# Design review: a helical minibinder against dihydrofolate reductase

Target, a eumetazoan dihydrofolate reductase: MSQKKFSLIAAACENMGIGINGSLPWRLKNELKYFNQRTTKIDDISKKNALIMGRKTYFGIPENKRPLPGRLNIVLSATSKQSDYPAGVLLCRSFDEAIAKLADPSLSEEIENVWIVGGYSVYKEAMASPLCHRIYFTEIKASFECDAFFPNIPDDFKLVENDDDLPSEVQEENGLKYQYKIYEKL

Starting binder, 90 residues: SLSEFKSNAKIVMDLALAIFVDNPGKTLQELKDILREQAQLWIDEFSPEVKELINELAEVVFEGQKKGLTKEEVKKKILKIINRFIKEMQ

Computed backbone of the complex, before any changes:
């Protein structure tokens, strides 16, 4: 049974904060555009990428922007009903169920890349998997009040050079500095 | 760039298909306006290729509704158009 490797993508401030009250504590328009472009990027136009996220992350997306277009939105929830979601959202009861469905030929032939997009428990479970390839990590160089966090990155991930289309220098927007980093599981 | 166009085209295609299902009985101009507004939520600056793609996909949506096509038939027509843009940009 062939299983796709996946990557995580996240933006975190100092102390690994990723959110407050179900929303981002910052407003970084260019960082959001990067997220959308990176997670939508495909080589074969007949395919699309998949996003795996928790229920809280999904409903934290503004209502007029969910489900995220151009990508299969997979939501993990033990308690939600399919009627809570628009058509085209794939509801799974667990991370393992999502991975099993993505390995099924009916989906695997249509999906190019798999992205893990939060929150904490989904990131943590994904990082423990042998299928985890990379963490695309935007490091925001400021402190914000947060109640949601990104897990500590394990020692078996190493910082690697950014892709050719991803700048390595510090970015600045709205008075906030941030930097794109890539960690790879070796 | 071609990679950026592919990503944007995937977004516009998904939006066009949703509009096809959710917006029966609209004029061609209304469909163009709706698709442009929805795409603007995701694409900050439209390249000339994306602007033309939006117009062509709105036409496919309009004609597809008029002819009673299925969503899958409309999707196939949209992919053919996108592949033409990709070929022309290579």
């Amino acid at each position: 049974m062939s299983q796709k490797k996946f990557s995580l993508i996240a933006a975190a401030c100092e102390n690994m904060g990723i959110g407050i009250n179900g929303s981002l504590p910052w407003r970084l328009k260019n960082e959001l555009k990067y997220f959308n472009q990176r997670t939508t990027k495909i080589d074969d136009i007949s395919k699309k990428n998949a996003l795996i996220m928790g229920r809280k992350t999904y409903f934290g997306i503004p209502e007029n922007k969910r489900p995220l277009p151009g990508r299969l939105n997979i939501v993990l929830s033990a308690t939600s009903k399919q009627s809570d979601y628009p058509a085209g959202v794939l509801l799974c009861r667990s991370f393992d169920e999502a991975i099993a469905k993505l390995a099924d030929p009916s989906l695997s032939e249509e999906i190019e890349n798999v992205w893990i997009v939060g929150g904490y428990s989904v990131y943590k479970e994904a990082m423990a998997s042998p299928l985890c390839h990379r963490i695309y990590f935007t490091e925001i160089k400021a402190s914000f009040e947060c109640d949601a966090f990104f897990p500590n990155i394990p020692d078996d991930f190493k910082l690697v050079e950014n892709d050719d289309d991803l700048p390595s220098e510090v970015q600045e927007e709205n008075g906030l500095k941030y930097q794109y980093k890539i960690y790879e599981k070796l | 760039s071609l990679s950026e166009f592919k990503s944007n085209a995937k977004i516009v295609m998904d939006l066009a298909l949703a509009i096809f299902v959710d917006n029966p009985g609209k004029t061609l101009q209304e469909l163009k306006d709706i698709l442009r507004e929805q795409a603007q939520l995701w694409i900050d600056e439209f390249s000339p290729e994306v602007k033309e793609l939006i117009n062509e996909l709105a036409e496919v949506v309009f004609e597809g509704q008029k002819k009673g096509l299925t969503k899958e038939e409309v999707k196939k027509k949209i992919l053919k158009i996108i592949n033409r843009f990709i070929k022309e940009m290579q």

The site consisted of a target helix carrying Asn36 and Thr40, the following loop around Ile45, and a second loop around Pro69. Binder helix 1 lay across these features, with Lys6, Lys10 and Asp14 hydrogen bonding to the loop backbones. Trp42 on binder helix 2 met the Pro69 loop, while Ile82 and Ile86 on helix 4 rested against target Ile45.

All structures and outcomes here were predicted by a model, not measured, and real binding may differ. Each trial mutated the parent sequence, meaning the best design up to that point.

## The scaffold and the contacts around Pro69

Trial 1 made Leu31Val/Leu69Glu, in binder helix 2 and a binder loop, where neither leucine had a steady contact with the target. The variant ranked higher and became the parent sequence. The new residues made no steady contact either, so the interface did not explain the gain.

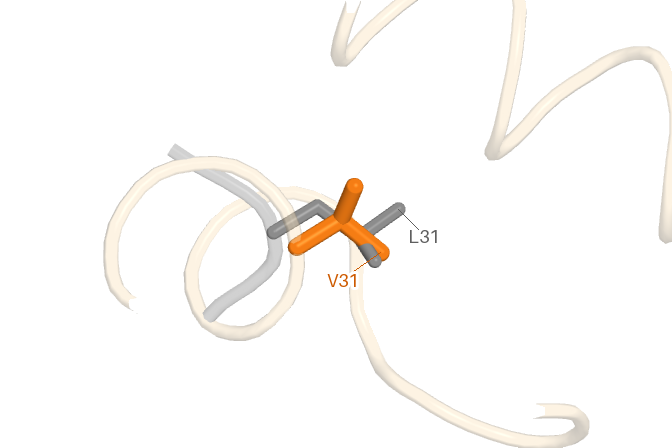
Leu31Val, with the old side chain gray and the new one orange; target residues, blue in the close-ups, are too distant to appear here. In every panel, a dashed line is a polar contact in that particular model; the text follows the consensus of the predictions, so the two can differ.

Trial 2 introduced Asp14Asn/Leu15Phe in helix 1. In the parent sequence, Asp14 formed a salt bridge with target Lys48, hydrogen bonded to the Gly70 backbone and lay against Pro69 and Gly70; binder Leu15 also touched Pro69. Predicted binding was far weaker, and the binder could not be placed reliably. Loss of the negative charge was a plausible cause, although the bulky phenylalanine may have contributed.

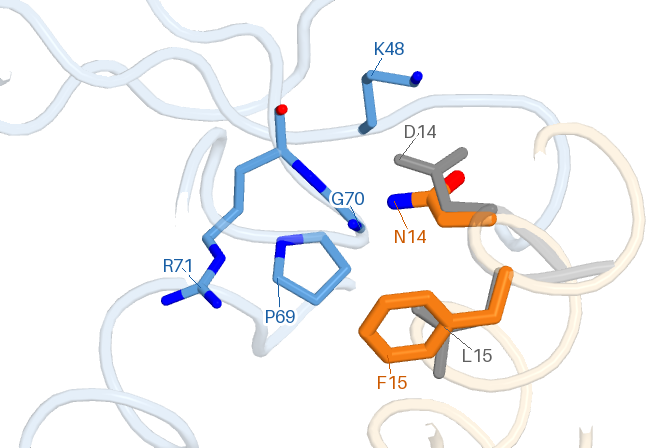
Asp14Asn/Leu15Phe laid onto the parent's pose, with target Lys48, Pro69, Gly70 and Arg71.

Trial 3, Trp42Asn/Ile82Met, replaced the helix 2 ring that covered target Asn36, Lys65, Leu68 and Pro69, along with a helix 4 contact to target Ile45. It ranked lower. Asn42 reached only Pro69, while Met82 still met Ile45. The lost aromatic surface probably mattered more than a new salt bridge from binder Glu4 to target Lys33.

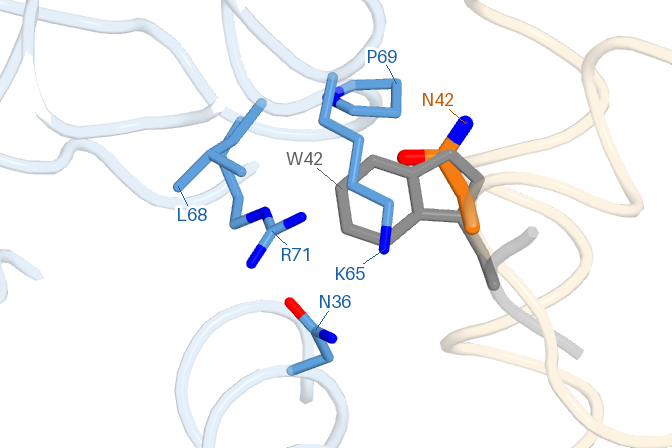
Trp42Asn beside target Asn36, Lys65, Leu68, Pro69 and Arg71.

In trial 4, Leu15Arg/Leu79Val changed a helix 1 leucine resting on target Pro69 and a helix 4 leucine grazing target Ile45. The ranking was about the same, and the parent sequence stayed. Arg15 only brushed Pro69, but Val79 settled against target Ile45 and Ser46, and binder Lys75 bonded to the Ser46 backbone. These gains may have offset losses that included binder Asp14's salt bridge and Lys6's hydrogen bond.

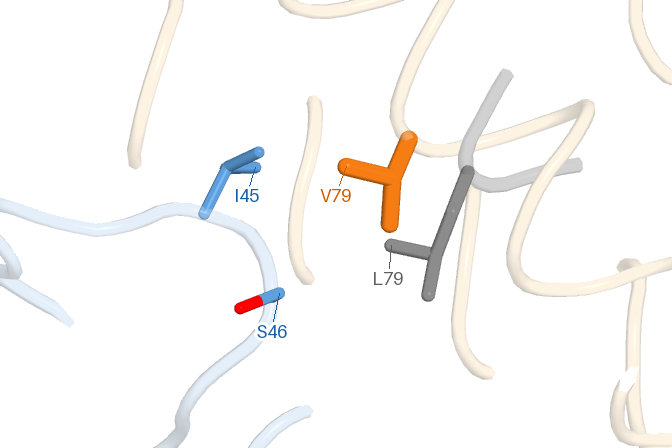
Leu79Val next to target Ile45 and Ser46.

## Along binder helix 1

Trial 5 tested Lys6Ile/Asp14Tyr. Lys6 had bonded to the backbone of target Asp43 and leaned on Ile45, while Asp14 had engaged target Lys48, Pro69 and Gly70. The design ranked far lower, with no dependable binding arrangement. Both mutations exchanged a charged hydrogen bonding group for a more hydrophobic one, so either could have been responsible.

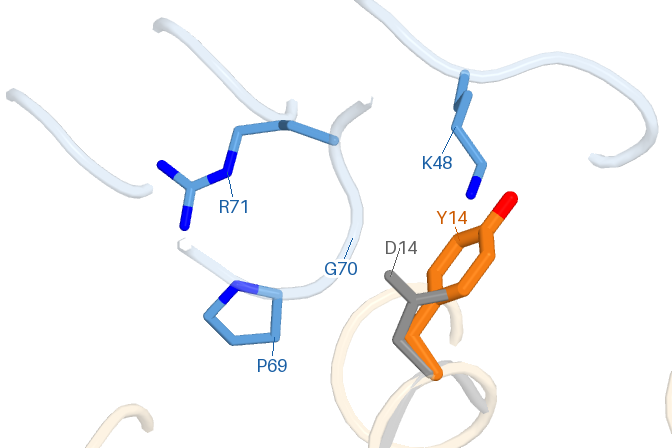
Asp14Tyr superimposed on the parent's pose, near target Lys48, Pro69, Gly70 and Arg71.

Ser7Glu/Asp44Glu followed in trial 6. Ser7 had sat against target Thr40, and Asp44, in a binder loop, had lightly touched target Lys33. Predicted binding became much weaker. Glu7 met target Gln37 and Lys41 instead of Thr40, and Glu44 skimmed target Lys29. Binder Lys6 lost its backbone bond and Asp14 its contact with target Pro69, suggesting that a long side chain at position 7 disturbed the seating of the helix.

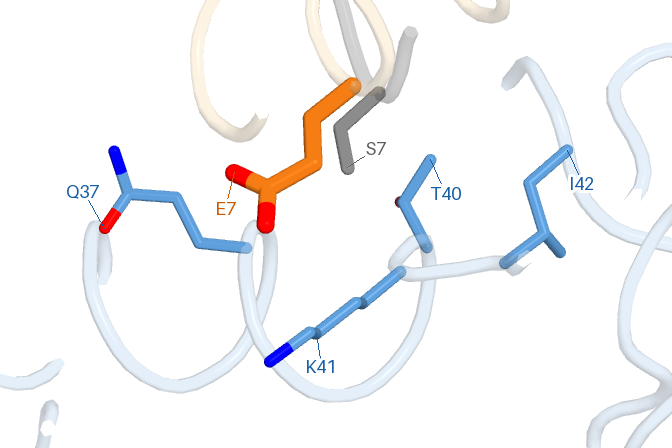
Ser7Glu among target Gln37, Thr40, Lys41 and Ile42.

Trial 7, Glu4Leu/Asp14Ile, changed a residue at the fringe of target Gln37 and the aspartate that linked target Lys48 and Gly70. The variant ranked far lower, and its position on the target was uncertain. An isoleucine side chain can form neither a salt bridge nor a hydrogen bond. Together with trials 2 and 5, this implicated Asp14, though it had always been mutated with a partner.

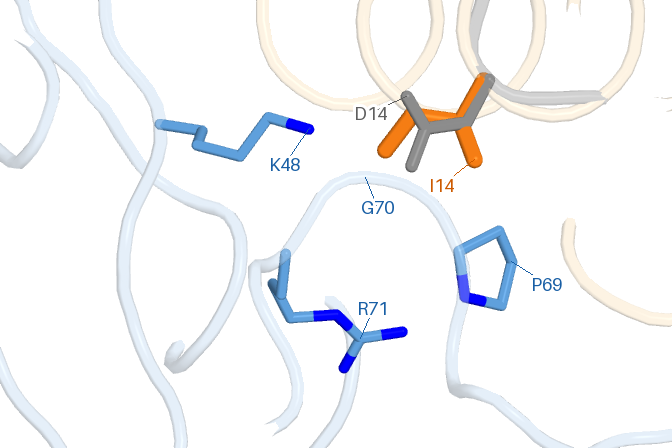
Asp14Ile overlaid on the parent's pose, with target Lys48, Pro69, Gly70 and Arg71.

Trial 8 made Glu4Met/Leu15Ile, where Glu4 had grazed target Gln37 and Leu15 had lain against target Pro69. A much lower ranking resulted. Met4 remained marginal, and Ile15 scarcely reached Pro69. Because arginine had loosened the same contact without a net penalty, that loss alone was an inadequate explanation; isoleucine's branching near the backbone may have suited this helix poorly.

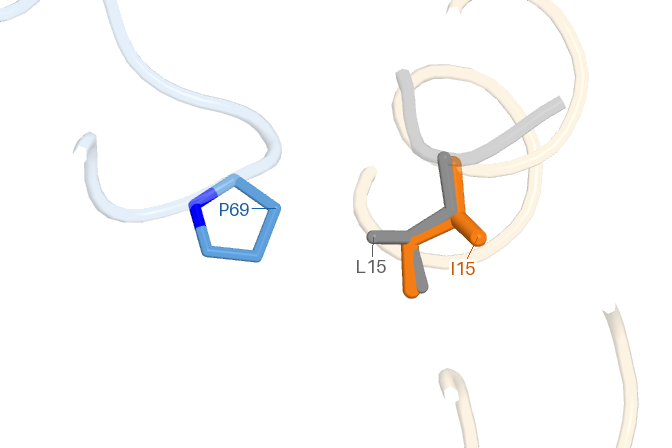
Leu15Ile beside target Pro69.

## The Ile45 patch and binder position 42

In trial 9, Ser3Asn/Ile82Glu altered a helix 1 serine with a faint contact to target Lys41 and the helix 4 isoleucine on target Ile45. Binding was predicted to be far weaker. Asn3 stayed peripheral, Glu82 hardly met Ile45, and binder Asp14 lost its salt bridge. The likely cost was placing a carboxylate, which prefers water, against a hydrophobic side chain.

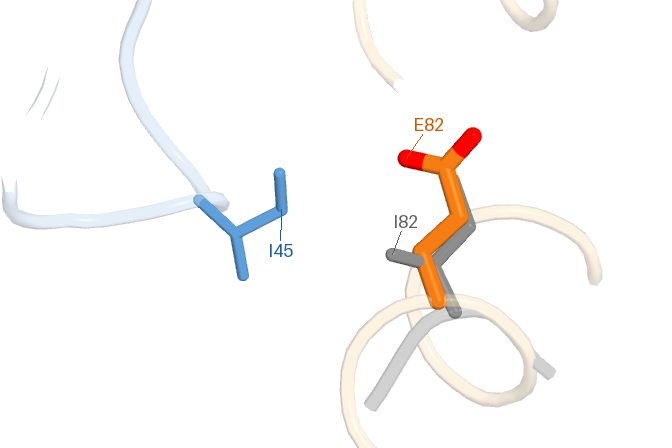
Ile82Glu facing target Ile45.

Trial 10 introduced Ile34Met/Ile82Leu. Ile34, in helix 2, had no lasting target contact, whereas Ile82 touched target Ile45. The pair ranked higher and was carried forward. Met34 stayed off the interface and Leu82 kept the same partner. Leucine's shape or greater helix preference may have helped, as could internal packing by methionine, but the contacts did not distinguish these.

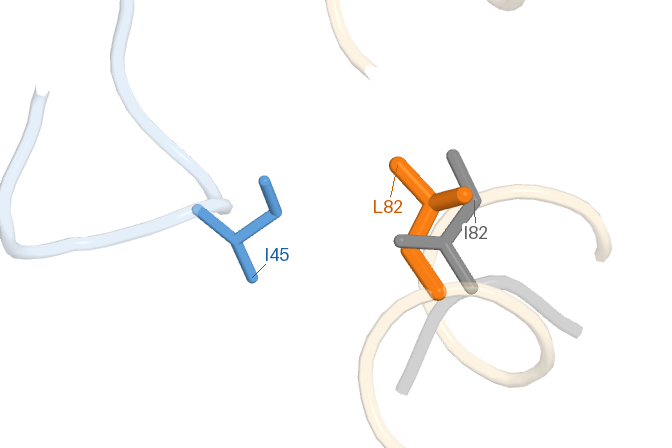
Ile82Leu facing target Ile45.

Trial 11, Trp42Phe/Asn83Lys, changed the ring spanning target Asn36, Lys65, Leu68 and Pro69, and a helix 4 residue just within reach of target Ile45. Predicted binding was stronger, making this the new parent sequence. Phe42 retained Lys65 and Pro69, and Lys83 lay against Ile45, presumably through its hydrocarbon stem. Target Thr40 gained a hydrogen bond from binder Ser7 and contact with Ile11, while losing Lys10; binder Leu41 reached target Asn64. A smaller ring may have allowed closer seating, but neither mutation was tested alone.

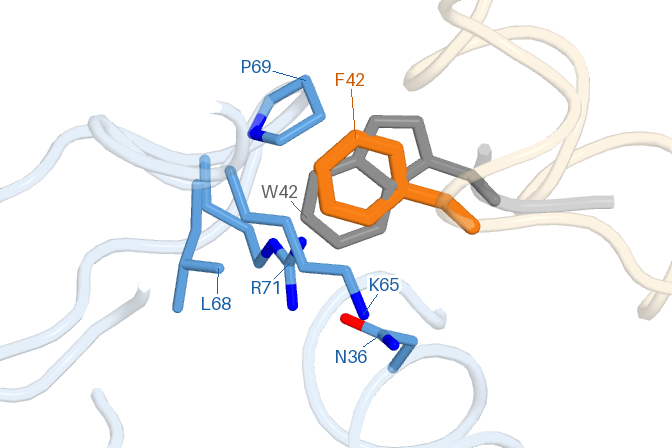
Trp42Phe with target Asn36, Lys65, Leu68, Pro69 and Arg71.

The same positions changed in trial 12, Phe42Leu/Lys83Tyr, starting from contacts with target Lys65 and Pro69 and with target Ile45, respectively. This variant ranked far lower. Both replacements kept those partners, and binder Asp14 regained a salt bridge to target Lys48, yet binder Ser7 lost its bond to target Thr40 and Ile11 its contact there. Side-chain shape at either position may therefore have affected how helix 1 sat.

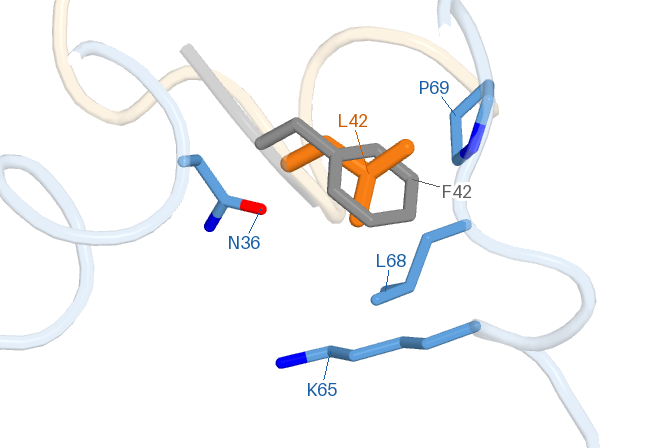
Phe42Leu near target Asn36, Lys65, Leu68 and Pro69.

Trial 13 made Glu4Asp/Phe42Gly. By then Glu4 formed a salt bridge with target Lys33, and Phe42 covered target Lys65 and Pro69. Predicted binding weakened sharply. The shorter Asp4 lost the bridge, Gly42 made no steady contact, and helix 1 loosened at target Thr40 and Pro69. Glycine offers no side chain and tends to destabilize helices, which probably contributed.

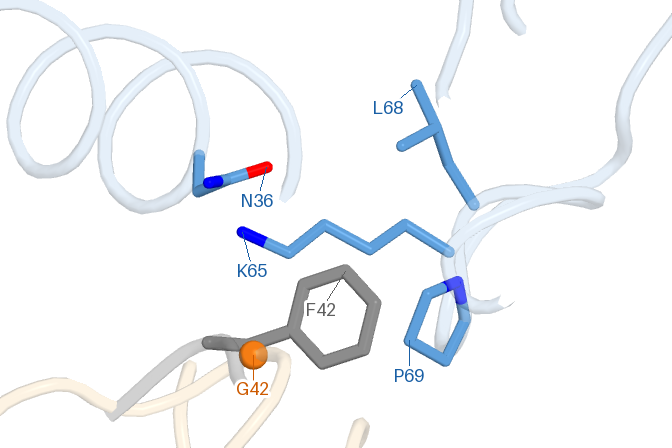
Phe42Gly near target Asn36, Lys65, Leu68 and Pro69.

## Across the two target loops

Trial 14, Lys6His/Leu82Phe, replaced residues that both touched target Ile45, with Lys6 also bonding to the target Asp43 backbone. The design ranked much lower. Both rings still met Ile45, but the backbone bond vanished, as did hydrogen bonds from binder Ser7 and Asn8 to target Thr40 and Gln37. Histidine may have lacked the reach, or phenylalanine may have crowded the patch.

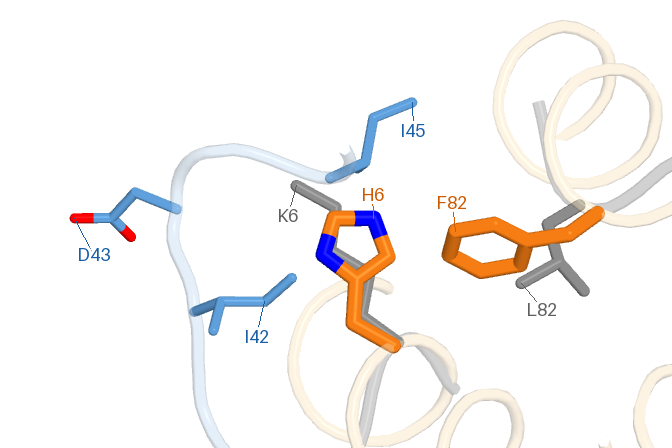
Lys6His/Leu82Phe around target Ile42, Asp43 and Ile45.

Trial 15 placed Lys10Phe/Ile11Thr in helix 1. Lys10 had touched target Ile42 and Ile45 and bonded to the backbones of Ile45 and Lys47; Ile11 had spanned target Thr40 and Pro69. Modelled binding was far weaker. Phe10 contacted a broad stretch of the target but made neither hydrogen bond, Thr11 kept only Pro69, and binder Lys6 disengaged. Added nonpolar contact apparently could not replace those interactions.

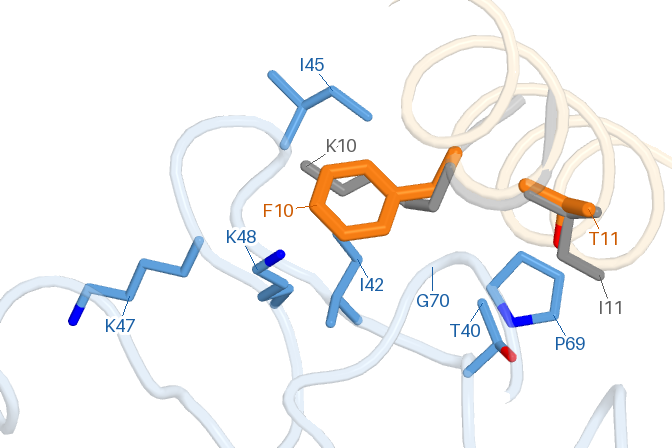
Lys10Phe/Ile11Thr with target Thr40, Ile42, Ile45, Lys47, Lys48, Pro69 and Gly70.

In trial 16, Asp14Gln/Leu82Tyr changed the aspartate at target Pro69 and Gly70 and the leucine on target Ile45. It ranked far lower, and the binder adopted a different pose. Gln14 bonded to the backbone of target Thr40 and touched Ile42, while Tyr82 had no stable partner. This parent sequence lacked the salt bridge to target Lys48, so Asp14's value may have lain largely in its fit against Gly70.

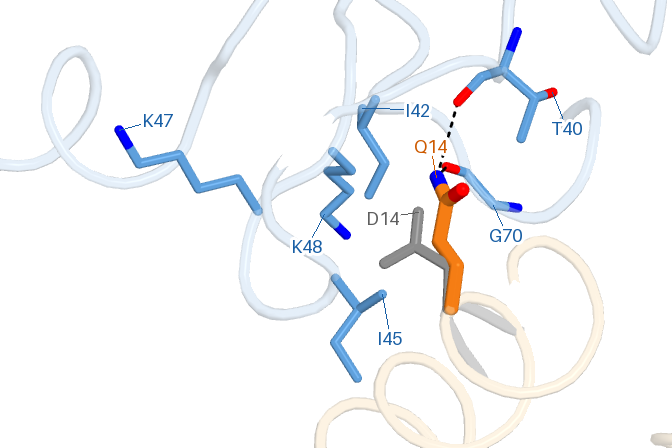
Asp14Gln, with the old binder laid onto the new pose, near target Thr40, Ile42, Ile45, Lys47, Lys48 and Gly70.

Trial 17 tested Phe42Tyr/Ile86Asp, at the ring on target Lys65 and Pro69 and a helix 4 contact with target Ile45. Predicted binding was weaker. Tyr42 kept both partners and added a hydrogen bond to the Lys65 backbone, and Asp86 remained against Ile45, but helix 1 lost contacts with target Thr40 and Ile45. An acid beside Ile45 was a plausible liability, as in trial 9, leaving tyrosine's own effect unresolved.

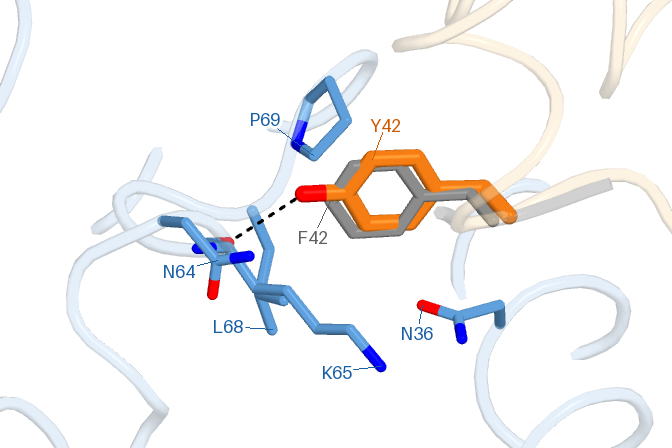
Phe42Tyr among target Asn36, Asn64, Lys65, Leu68 and Pro69.

Trial 18, Val31Leu/Ile86Val, restored the original leucine at a position without steady target contact and shortened a residue touching target Ile45. The ranking was essentially unchanged, so the parent sequence was retained. Val86 still met Ile45, although binder Lys83 no longer did. A smaller hydrophobic residue thus seemed tolerable at position 86.

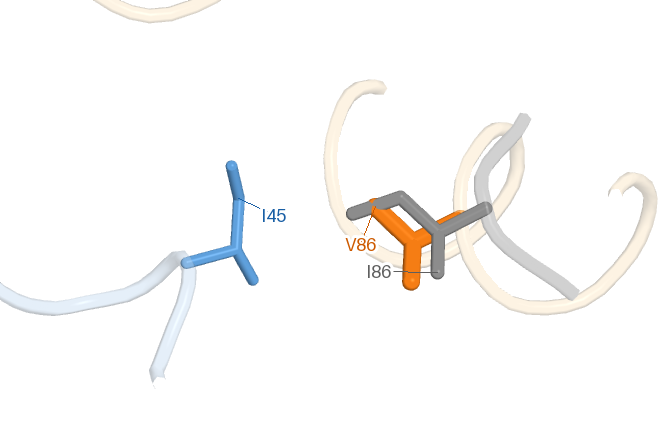
Ile86Val beside target Ile45.

## The interface as a whole

The best design came from trial 11 and ranked far higher than the start, with a confidently predicted interface. It carried Leu31Val/Ile34Met/Trp42Phe/Leu69Glu/Ile82Leu/Asn83Lys.

Final binder: SLSEFKSNAKIVMDLALAIFVDNPGKTLQEVKDMLREQAQLFIDEFSPEVKELINELAEVVFEGQKKGETKEEVKKKILKILKRFIKEMQ

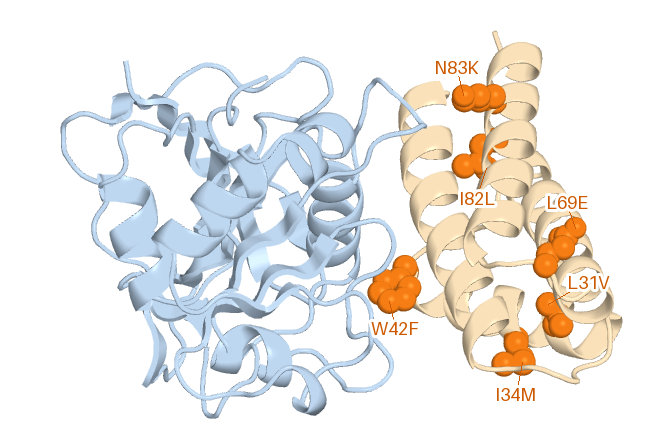
The final complex, with the target pale blue, the binder pale orange and side chains differing from the start shown as orange spheres.

The predictions favored keeping helix 1 as it began, although paired mutations made each residue's role an inference. Its polar anchors were Lys6 and Lys10, reaching the backbone of the target's Ile45 loop, and Asp14, bonding to target Gly70. Small Ser7 and hydrophobic Ile11 fitted against target Thr40, and Leu15 against target Pro69. Binder Glu4 and Asn8 added polar links to target Lys33 and Gln37.

On either side, the predictions favored an aromatic ring at binder position 42, preferably phenylalanine, against target Lys65 and Pro69, and aliphatic surface from Leu82, Lys83 and isoleucine or valine at 86 around target Ile45. The changes to avoid, judging by the lower-ranked designs, were replacing Asp14 or the helix 1 lysine anchors, putting glutamate at 7, removing the ring at 42, and presenting acids or bulky aromatics to target Ile45.